Q: The target is a bacterial glycosyltransferase family 4 protein.

Target sequence: MTAVLATHGLTPGYVLFVGTLEPRKNVPGLLRAYRLVRDRGVTEEPLVLVGGKGWLYQDVFEQTDRLGLREHVRFLHGVEDAALPALYNGAGVLVIPSFYEGFGLTALEAMACGTPVIAAQRASLPEVVGEAGLLVDPDDPQAIADAMARVLNDRVLHSAMRVSGLAQAARFTWEQTARTTLAVYRAVLGSA

Starting minibinder sequence: SEETEKMRKTFKEALEVFKKAFKKMDPNDPEAQEYKKLILDKMKSILKDDFGLEMTEEEEKVFQ

The two are predicted to dock like this:
Amino acid sequence: MTAVLATHGLTPGYVLFVGTLEPRKNVPGLLRAYRLVRDRGVTEEPLVLVGGKGWLYQDVFEQTDRLGLREHVRFLHGVEDAALPALYNGAGVLVIPSFYEGFGLTALEAMACGTPVIAAQRASLPEVVGEAGLLVDPDDPQAIADAMARVLNDRVLHSAMRVSGLAQAARFTWEQTARTTLAVYRAVLGSA
Amino acid sequence: SEETEKMRKTFKEALEVFKKAFKKMDPNDPEAQEYKKLILDKMKSILKDDFGLEMTEEEEKVFQ
Repeated sequence: MTAVLATHGLTPGYVLFVGTLEPRKNVPGLLRAYRLVRDRGVTEEPLVLVGGKGWLYQDVFEQTDRLGLREHVRFLHGVEDAALPALYNGAGVLVIPSFYEGFGLTALEAMACGTPVIAAQRASLPEVVGEAGLLVDPDDPQAIADAMARVLNDRVLHSAMRVSGLAQAARFTWEQTARTTLAVYRAVLGSA
Repeated sequence: SEETEKMRKTFKEALEVFKKAFKKMDPNDPEAQEYKKLILDKMKSILKDDFGLEMTEEEEKVFQ
């Protein structure tokens, strides 16, 4: 489990985003929220951005710098699908601040790994997340920051979200969820 | 404690969801059994590591 994290210089507890850096994913809103969380002294954990390259990568990098977050935001490119479960399992919380999503597969994947989820109240995300995660207005970085602070500071809520997320993920087609979860764990994380 | 009781309640609700999900599985499917073991191990870890609590024998049966 920790070997993949060590490869990327990570210890458990970070804030995670997974996705290609496109405008609909609202990484700029997440960066503003993370700035607020750090200003409050809520966490010393990094923000980890895992995703494919997009033409907006430079804009996100420049915004990170303008916000004074260069030393606290980690960009992980070229991460193999087989490494994603370790990254989900190590995360303190996954944040999906998107203005638009299709099915919301990353929410399901994180919940299946027992990772708390904060998701935008948009598209299918409320249905996928259910009551197992926190739903936020993606146009409101303050609301995103408030949710992050709750999850990171409240141990009971954090643990309850992990348990409820595992259960919520199981409500979807178990054969697909179970086999996907097992295949990924077997490939990377110590099914050995 | 109040936190322990809240966590126990959340845990019981999750167990009911797992019972329903596991009823749809073939009990002789090795992948289904491996998945159940994975989830059991995570649930035990959360209870023990975060609250110092052990699963009961009856709770563990949900995953058999």

All structures and effects on binding discussed here are computed, not measured.

What does p.Leu38Tyr do in the binder's second helix?

A: It is predicted to improve binding greatly, and this design becomes the incumbent. Leu38 rests against the target's Thr181, Leu182 and Tyr185. Tyrosine keeps Thr181 and Tyr185 but gives up Leu182, while binder Glu34 also comes to touch Tyr185. A broad ring with a polar tip may suit this partly aromatic, partly polar patch better than leucine does.

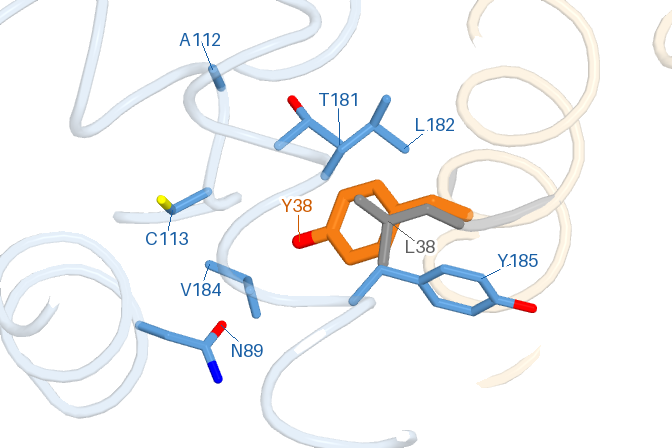
The p.Leu38Tyr site, with the old side chain gray, the new one orange and target residues, including Thr181, Leu182 and Tyr185, blue. Throughout, dashed lines are the polar contacts of just the one model drawn; a bond that most other predictions lack is treated as absent in the text.

Q: With Tyr38 in place, what about p.Ile46Glu, farther along that helix?

A: This is predicted to impair binding severely. Ile46 lies against the target's Arg162 and Val163, whereas the glutamate design cannot be placed reliably on the target. Although a nearby arginine might seem to invite an acid, the site probably needs nonpolar cover for the valine and the arginine's hydrocarbon stem.

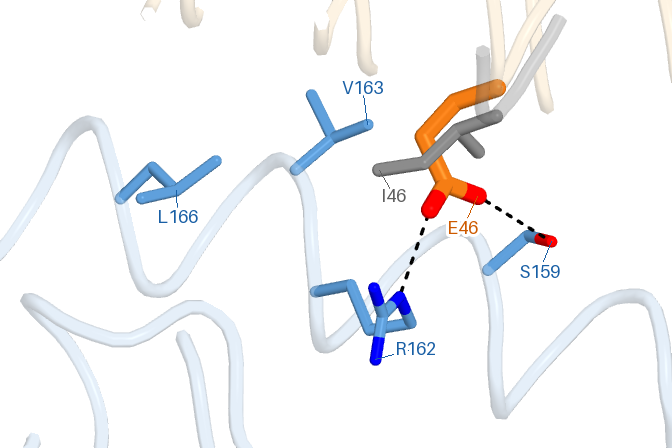
The p.Ile46Glu substitution beside target Ser159, Arg162, Val163 and Leu166.

Q: How does p.Asp29Trp fare in the binder's loop?

A: It is predicted to impair binding, so Asp29 stays. The aspartate only grazes target Trp174, and tryptophan finds no lasting partner. A salt bridge between binder Glu31 and target Arg186 also disappears. The added bulk seems to buy no useful surface.

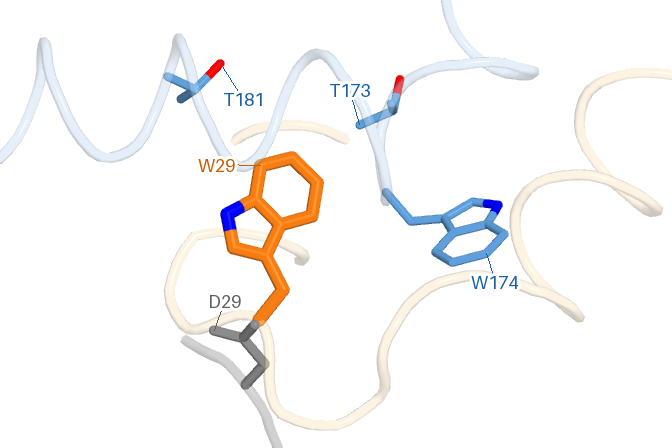
The p.Asp29Trp substitution with target Thr173, Trp174 and Thr181.

Q: And p.Thr10Ala/p.Lys42Ile, one substitution in each helix?

A: The pair is predicted to impair binding greatly. Thr10 touches target Ala160 and Val163, but alanine reaches only Ala160. Lys42 hydrogen-bonds to target Asn89 and the backbone of Cys113; isoleucine cannot, and keeps only the contact with Leu166. Binder Glu31, Glu34 and Met43 lose contacts too. The missing hydrogen bonds are a plausible cause, though the two substitutions cannot be separated.

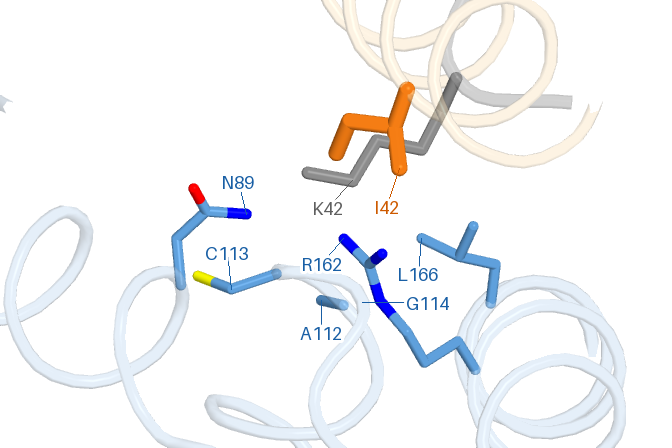
The p.Lys42Ile substitution among target Asn89, Cys113, Arg162 and Leu166.

Q: What happens with p.Ala32Met/p.Lys42Gln in the second helix?

A: Together they are predicted to impair binding. Methionine keeps alanine's contact with target Trp174 and adds Ala178. Glutamine replaces lysine's like-charge proximity to target Arg162 with a hydrogen bond, but loses Asn89, Cys113 and Leu166. Lysine's interactions may be worth more than the repulsion costs, although Met32 could share the blame.

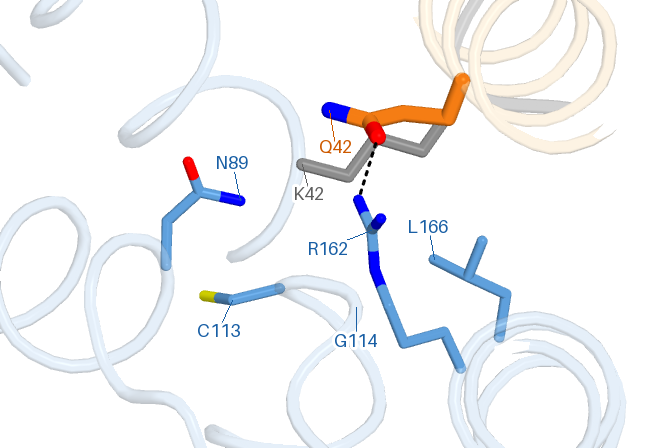
The p.Lys42Gln substitution with target Asn89, Cys113, Arg162 and Leu166.

Q: What of p.Met7Phe/p.Thr10Phe in the first helix?

A: This design is predicted to improve binding and becomes the incumbent. Phe7 covers target Ser159, Ala160 and Val163, as methionine does, while Phe10 keeps Ala160 and lets go of Val163. Binder Ala14 now meets Val163, and binder Phe51 leaves target Val156. Flat rings plausibly fit well over these small target side chains, but the gain belongs to the pair.

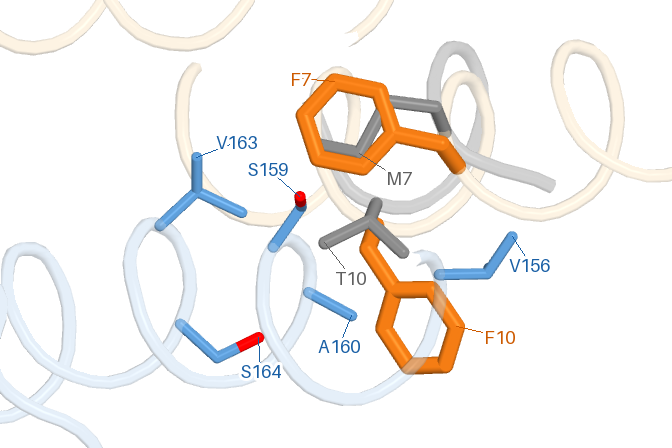
The p.Met7Phe/p.Thr10Phe substitutions with target Val156, Ser159, Ala160, Val163 and Ser164.

Q: On that background, how does p.Ala32Trp/p.Asp50Gln do?

A: It is predicted to impair binding sharply, and no dependable bound arrangement emerges. In the incumbent these residues sit toward opposite ends of the second helix: Ala32 touches target Trp174, and Asp50 makes a backbone hydrogen bond with target Arg155 and another bond to Ser159. Tryptophan may crowd one end, or glutamine may disturb the polar contacts at the other.

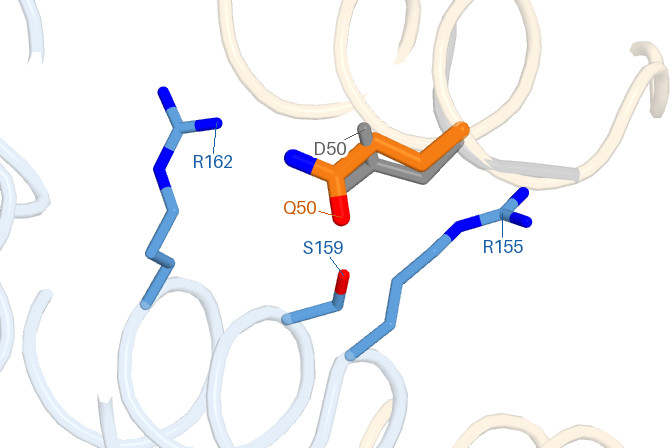
The p.Asp50Gln substitution laid onto the incumbent's pose, with target Arg155, Ser159 and Arg162.

Q: What about p.Phe7Leu/p.Met25Leu, in the first helix and the loop?

A: These are predicted to impair binding. Leu25 touches target Trp174 just as methionine does, but Leu7 holds only Ser159, losing Ala160 and Val163. Binder Phe11, Ile46 and Phe51 pick up contacts, while Ala14 loses target Val163. Reduced coverage at position 7 is a likely explanation, though it is not isolated.

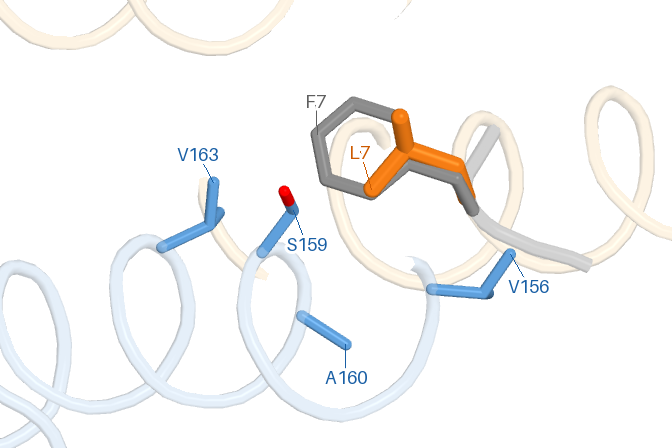
The p.Phe7Leu substitution beside target Val156, Ser159, Ala160 and Val163.

Q: And p.Phe10Leu on its own?

A: Leucine here is predicted to impair binding, so Phe10 stays. It retains target Ala160 and adds Val163. Binder Phe11 and Asp50 gain contacts with Val163 and Ser159 respectively, while binder Ala14 loses Val163. The contacts alone do not explain the result; the ring's shape may help seat the helix.

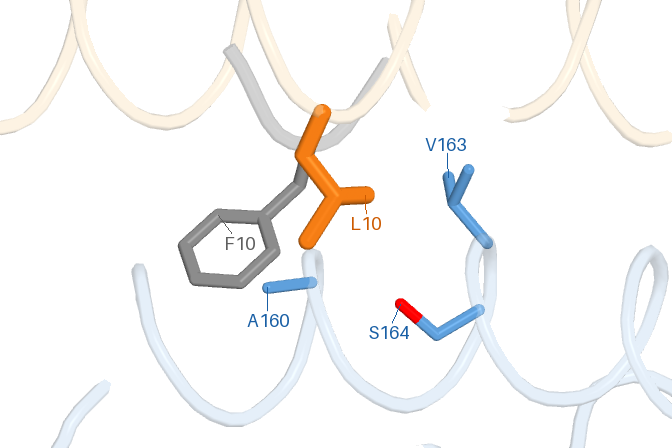
The p.Phe10Leu substitution with target Ala160, Val163 and Ser164.

Q: What does p.Phe7Leu/p.Lys42Pro do?

A: The combination is predicted to impair binding severely, leaving the binder's position on the target uncertain. It removes both the ring over target Ser159, Ala160 and Val163 and the amine that bonds to Asn89 and Cys113. Proline also lacks the backbone hydrogen that a helix relies on, so it may distort the second helix.

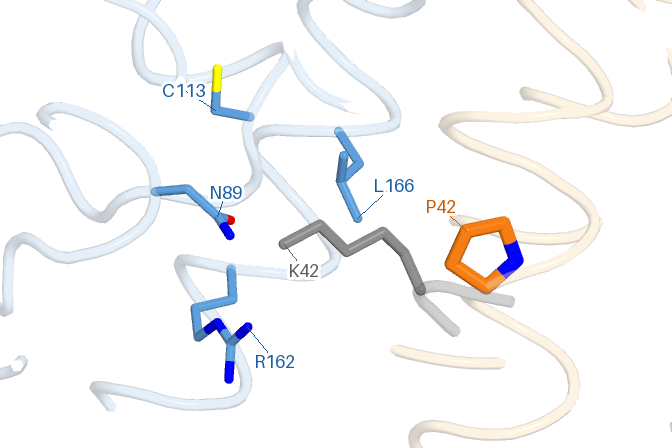
The p.Lys42Pro substitution laid onto the incumbent's pose, with target Asn89, Cys113, Arg162 and Leu166.

Q: How about p.Glu34Gln/p.Ile39Leu in the second helix?

A: This pair is predicted to improve binding, and both substitutions enter the incumbent. Glu34 touches target Leu182 and forms a salt bridge with Arg186, whereas glutamine has no persistent contact. Ile39 only brushes target Leu166 and Thr181, but leucine settles against Leu166. Better nonpolar fit, perhaps helped by leucine's preference for helices, may outweigh the lost salt bridge, although neither substitution is seen alone.

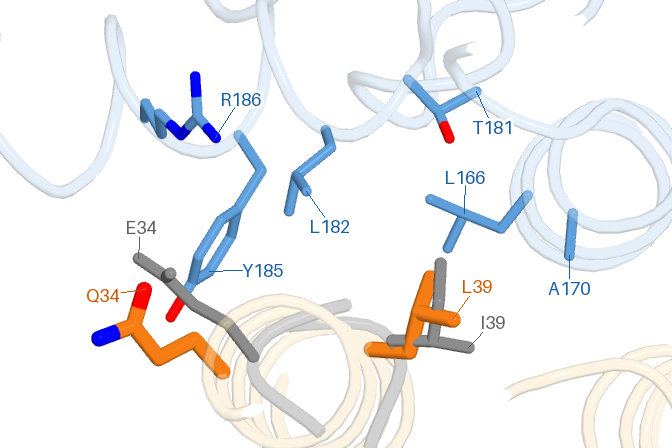
The p.Glu34Gln/p.Ile39Leu substitutions with target Leu166, Thr181, Leu182 and Arg186.

Q: From there, what follows from p.Tyr35Val/p.Ile46Tyr in the same helix?

A: They are predicted to impair binding greatly. Tyr35 lies on target Ala170 and Thr181, while valine touches Trp174 and Tyr185 instead. Tyr46 keeps isoleucine's contacts with target Arg162 and Val163 and adds Leu166. Binder Tyr38 reaches target Val188, and binder Lys42 is no longer close to Arg162. Shrinking one side chain while enlarging another may shift the helix into a poorer fit.

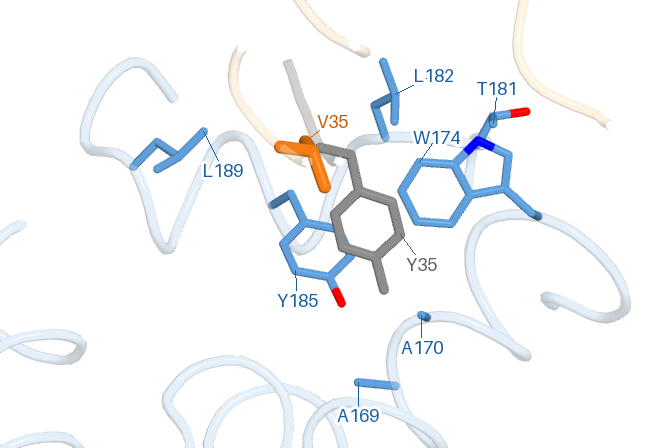
The p.Tyr35Val substitution among target Ala170, Trp174, Thr181 and Tyr185.

Q: What is the effect of p.Phe18Lys/p.Glu31Gln, one in each helix?

A: This design is predicted to impair binding strongly and yields no trustworthy pose. In the incumbent, Phe18 covers target Leu166, Ala167 and Ala170, and Glu31 touches target Leu182. Burying lysine's charge on the nonpolar patch would probably be costly, though Gln31 may contribute.

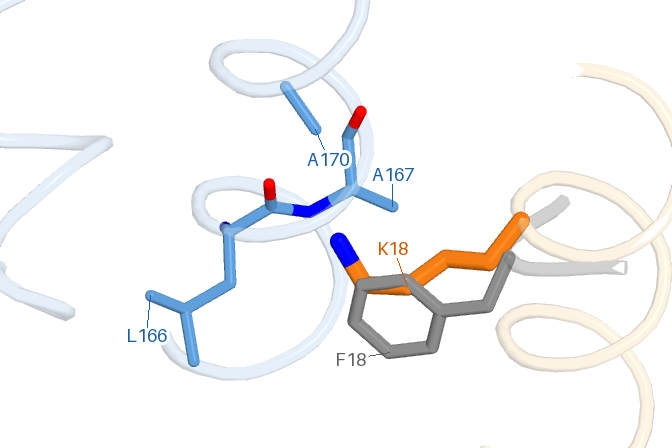
The p.Phe18Lys substitution with target Leu166, Ala167 and Ala170.

Q: And p.Tyr35Ile alone?

A: It is predicted to impair binding. Like valine, isoleucine trades target Ala170 and Thr181 for Trp174 and Tyr185. Binder Tyr38 again reaches target Val188, and binder Glu31 meets Arg186. The repeated shift suggests that a short, branched side chain cannot fill the space that tyrosine occupies.

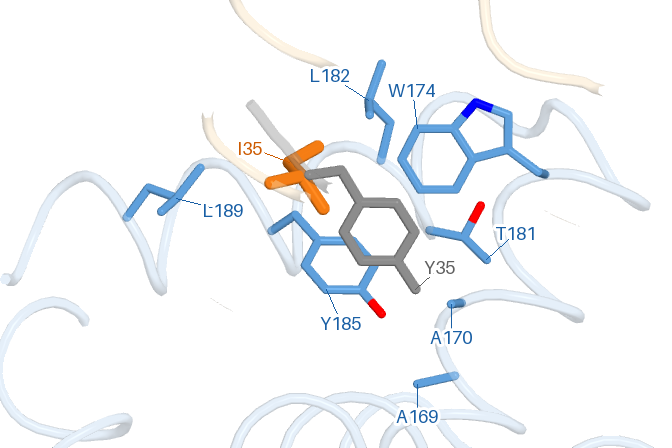
The p.Tyr35Ile substitution among target Ala170, Trp174, Thr181 and Tyr185.

Q: How does p.Glu3Gln/p.Phe10Leu fare in the first helix?

A: The two are predicted to impair binding greatly. Gln3 still touches target Val156 and Leu10 still touches Ala160. Binder Asp50 gains packing against target Ser159, while Ala14 again loses Val163. The drop exceeds that for p.Phe10Leu alone, hinting that Glu3 matters, but the incumbent has changed in between and the contacts offer no clear reason.

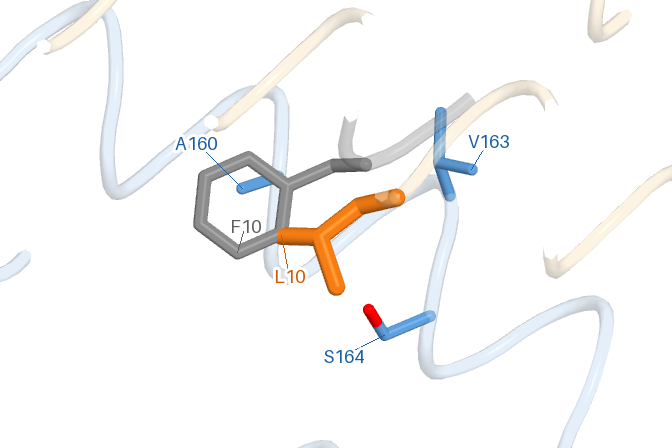
The p.Phe10Leu substitution beside target Ala160, Val163 and Ser164.

Q: Which design is best overall?

A: It is the one carrying p.Met7Phe/p.Thr10Phe/p.Glu34Gln/p.Leu38Tyr/p.Ile39Leu. Together these are predicted to improve binding greatly over the start, with a confidently modelled interface.

Its sequence is: SEETEKFRKFFKEALEVFKKAFKKMDPNDPEAQQYKKYLLDKMKSILKDDFGLEMTEEEEKVFQ

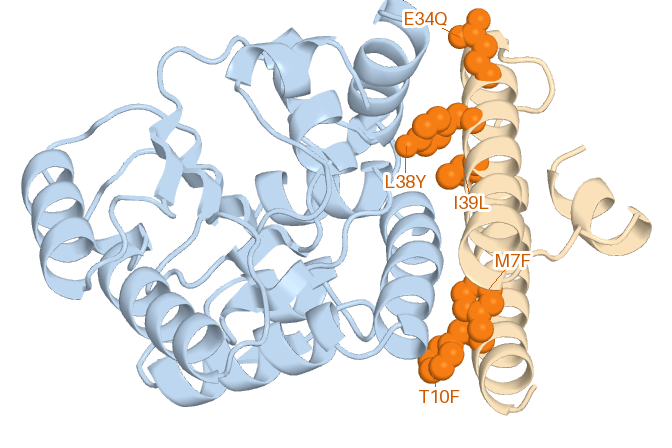
The whole final complex, with the target pale blue, the binder pale orange and side chains that differ from the start as orange spheres.

Q: What does this target want from a binder?

A: The predictions favor broad nonpolar side chains over the target's small helical residues. On the binder's first helix, that means Phe7 and Phe10 around target Ala160, and Phe18 on Leu166, Ala167 and Ala170.

On the second helix, they favor Tyr35 against target Ala170 and Thr181, and Tyr38 against Tyr185; in the final model, Tyr38 also hydrogen-bonds to the backbone of target Ala112. Aliphatic Leu39 and Ile46 cover target Leu166 and Val163 respectively. Polar anchors complete the surface: binder Lys42 bonds to target Asn89 and Cys113, and binder Asp50 bonds to Arg155 and Ser159 and forms a salt bridge with Arg162.

The predictions disfavor leucine at binder position 10, short branched residues at 35 and tryptophan at 29. They also argue against charge on the nonpolar contacts at 46 and 18, leucine at 7, and replacing Lys42, though the evidence for 18, 7 and 42 comes only from paired substitutions. Extra contacts alone are a poor guide here: the favored design combines well-fitting rings with intact polar anchors.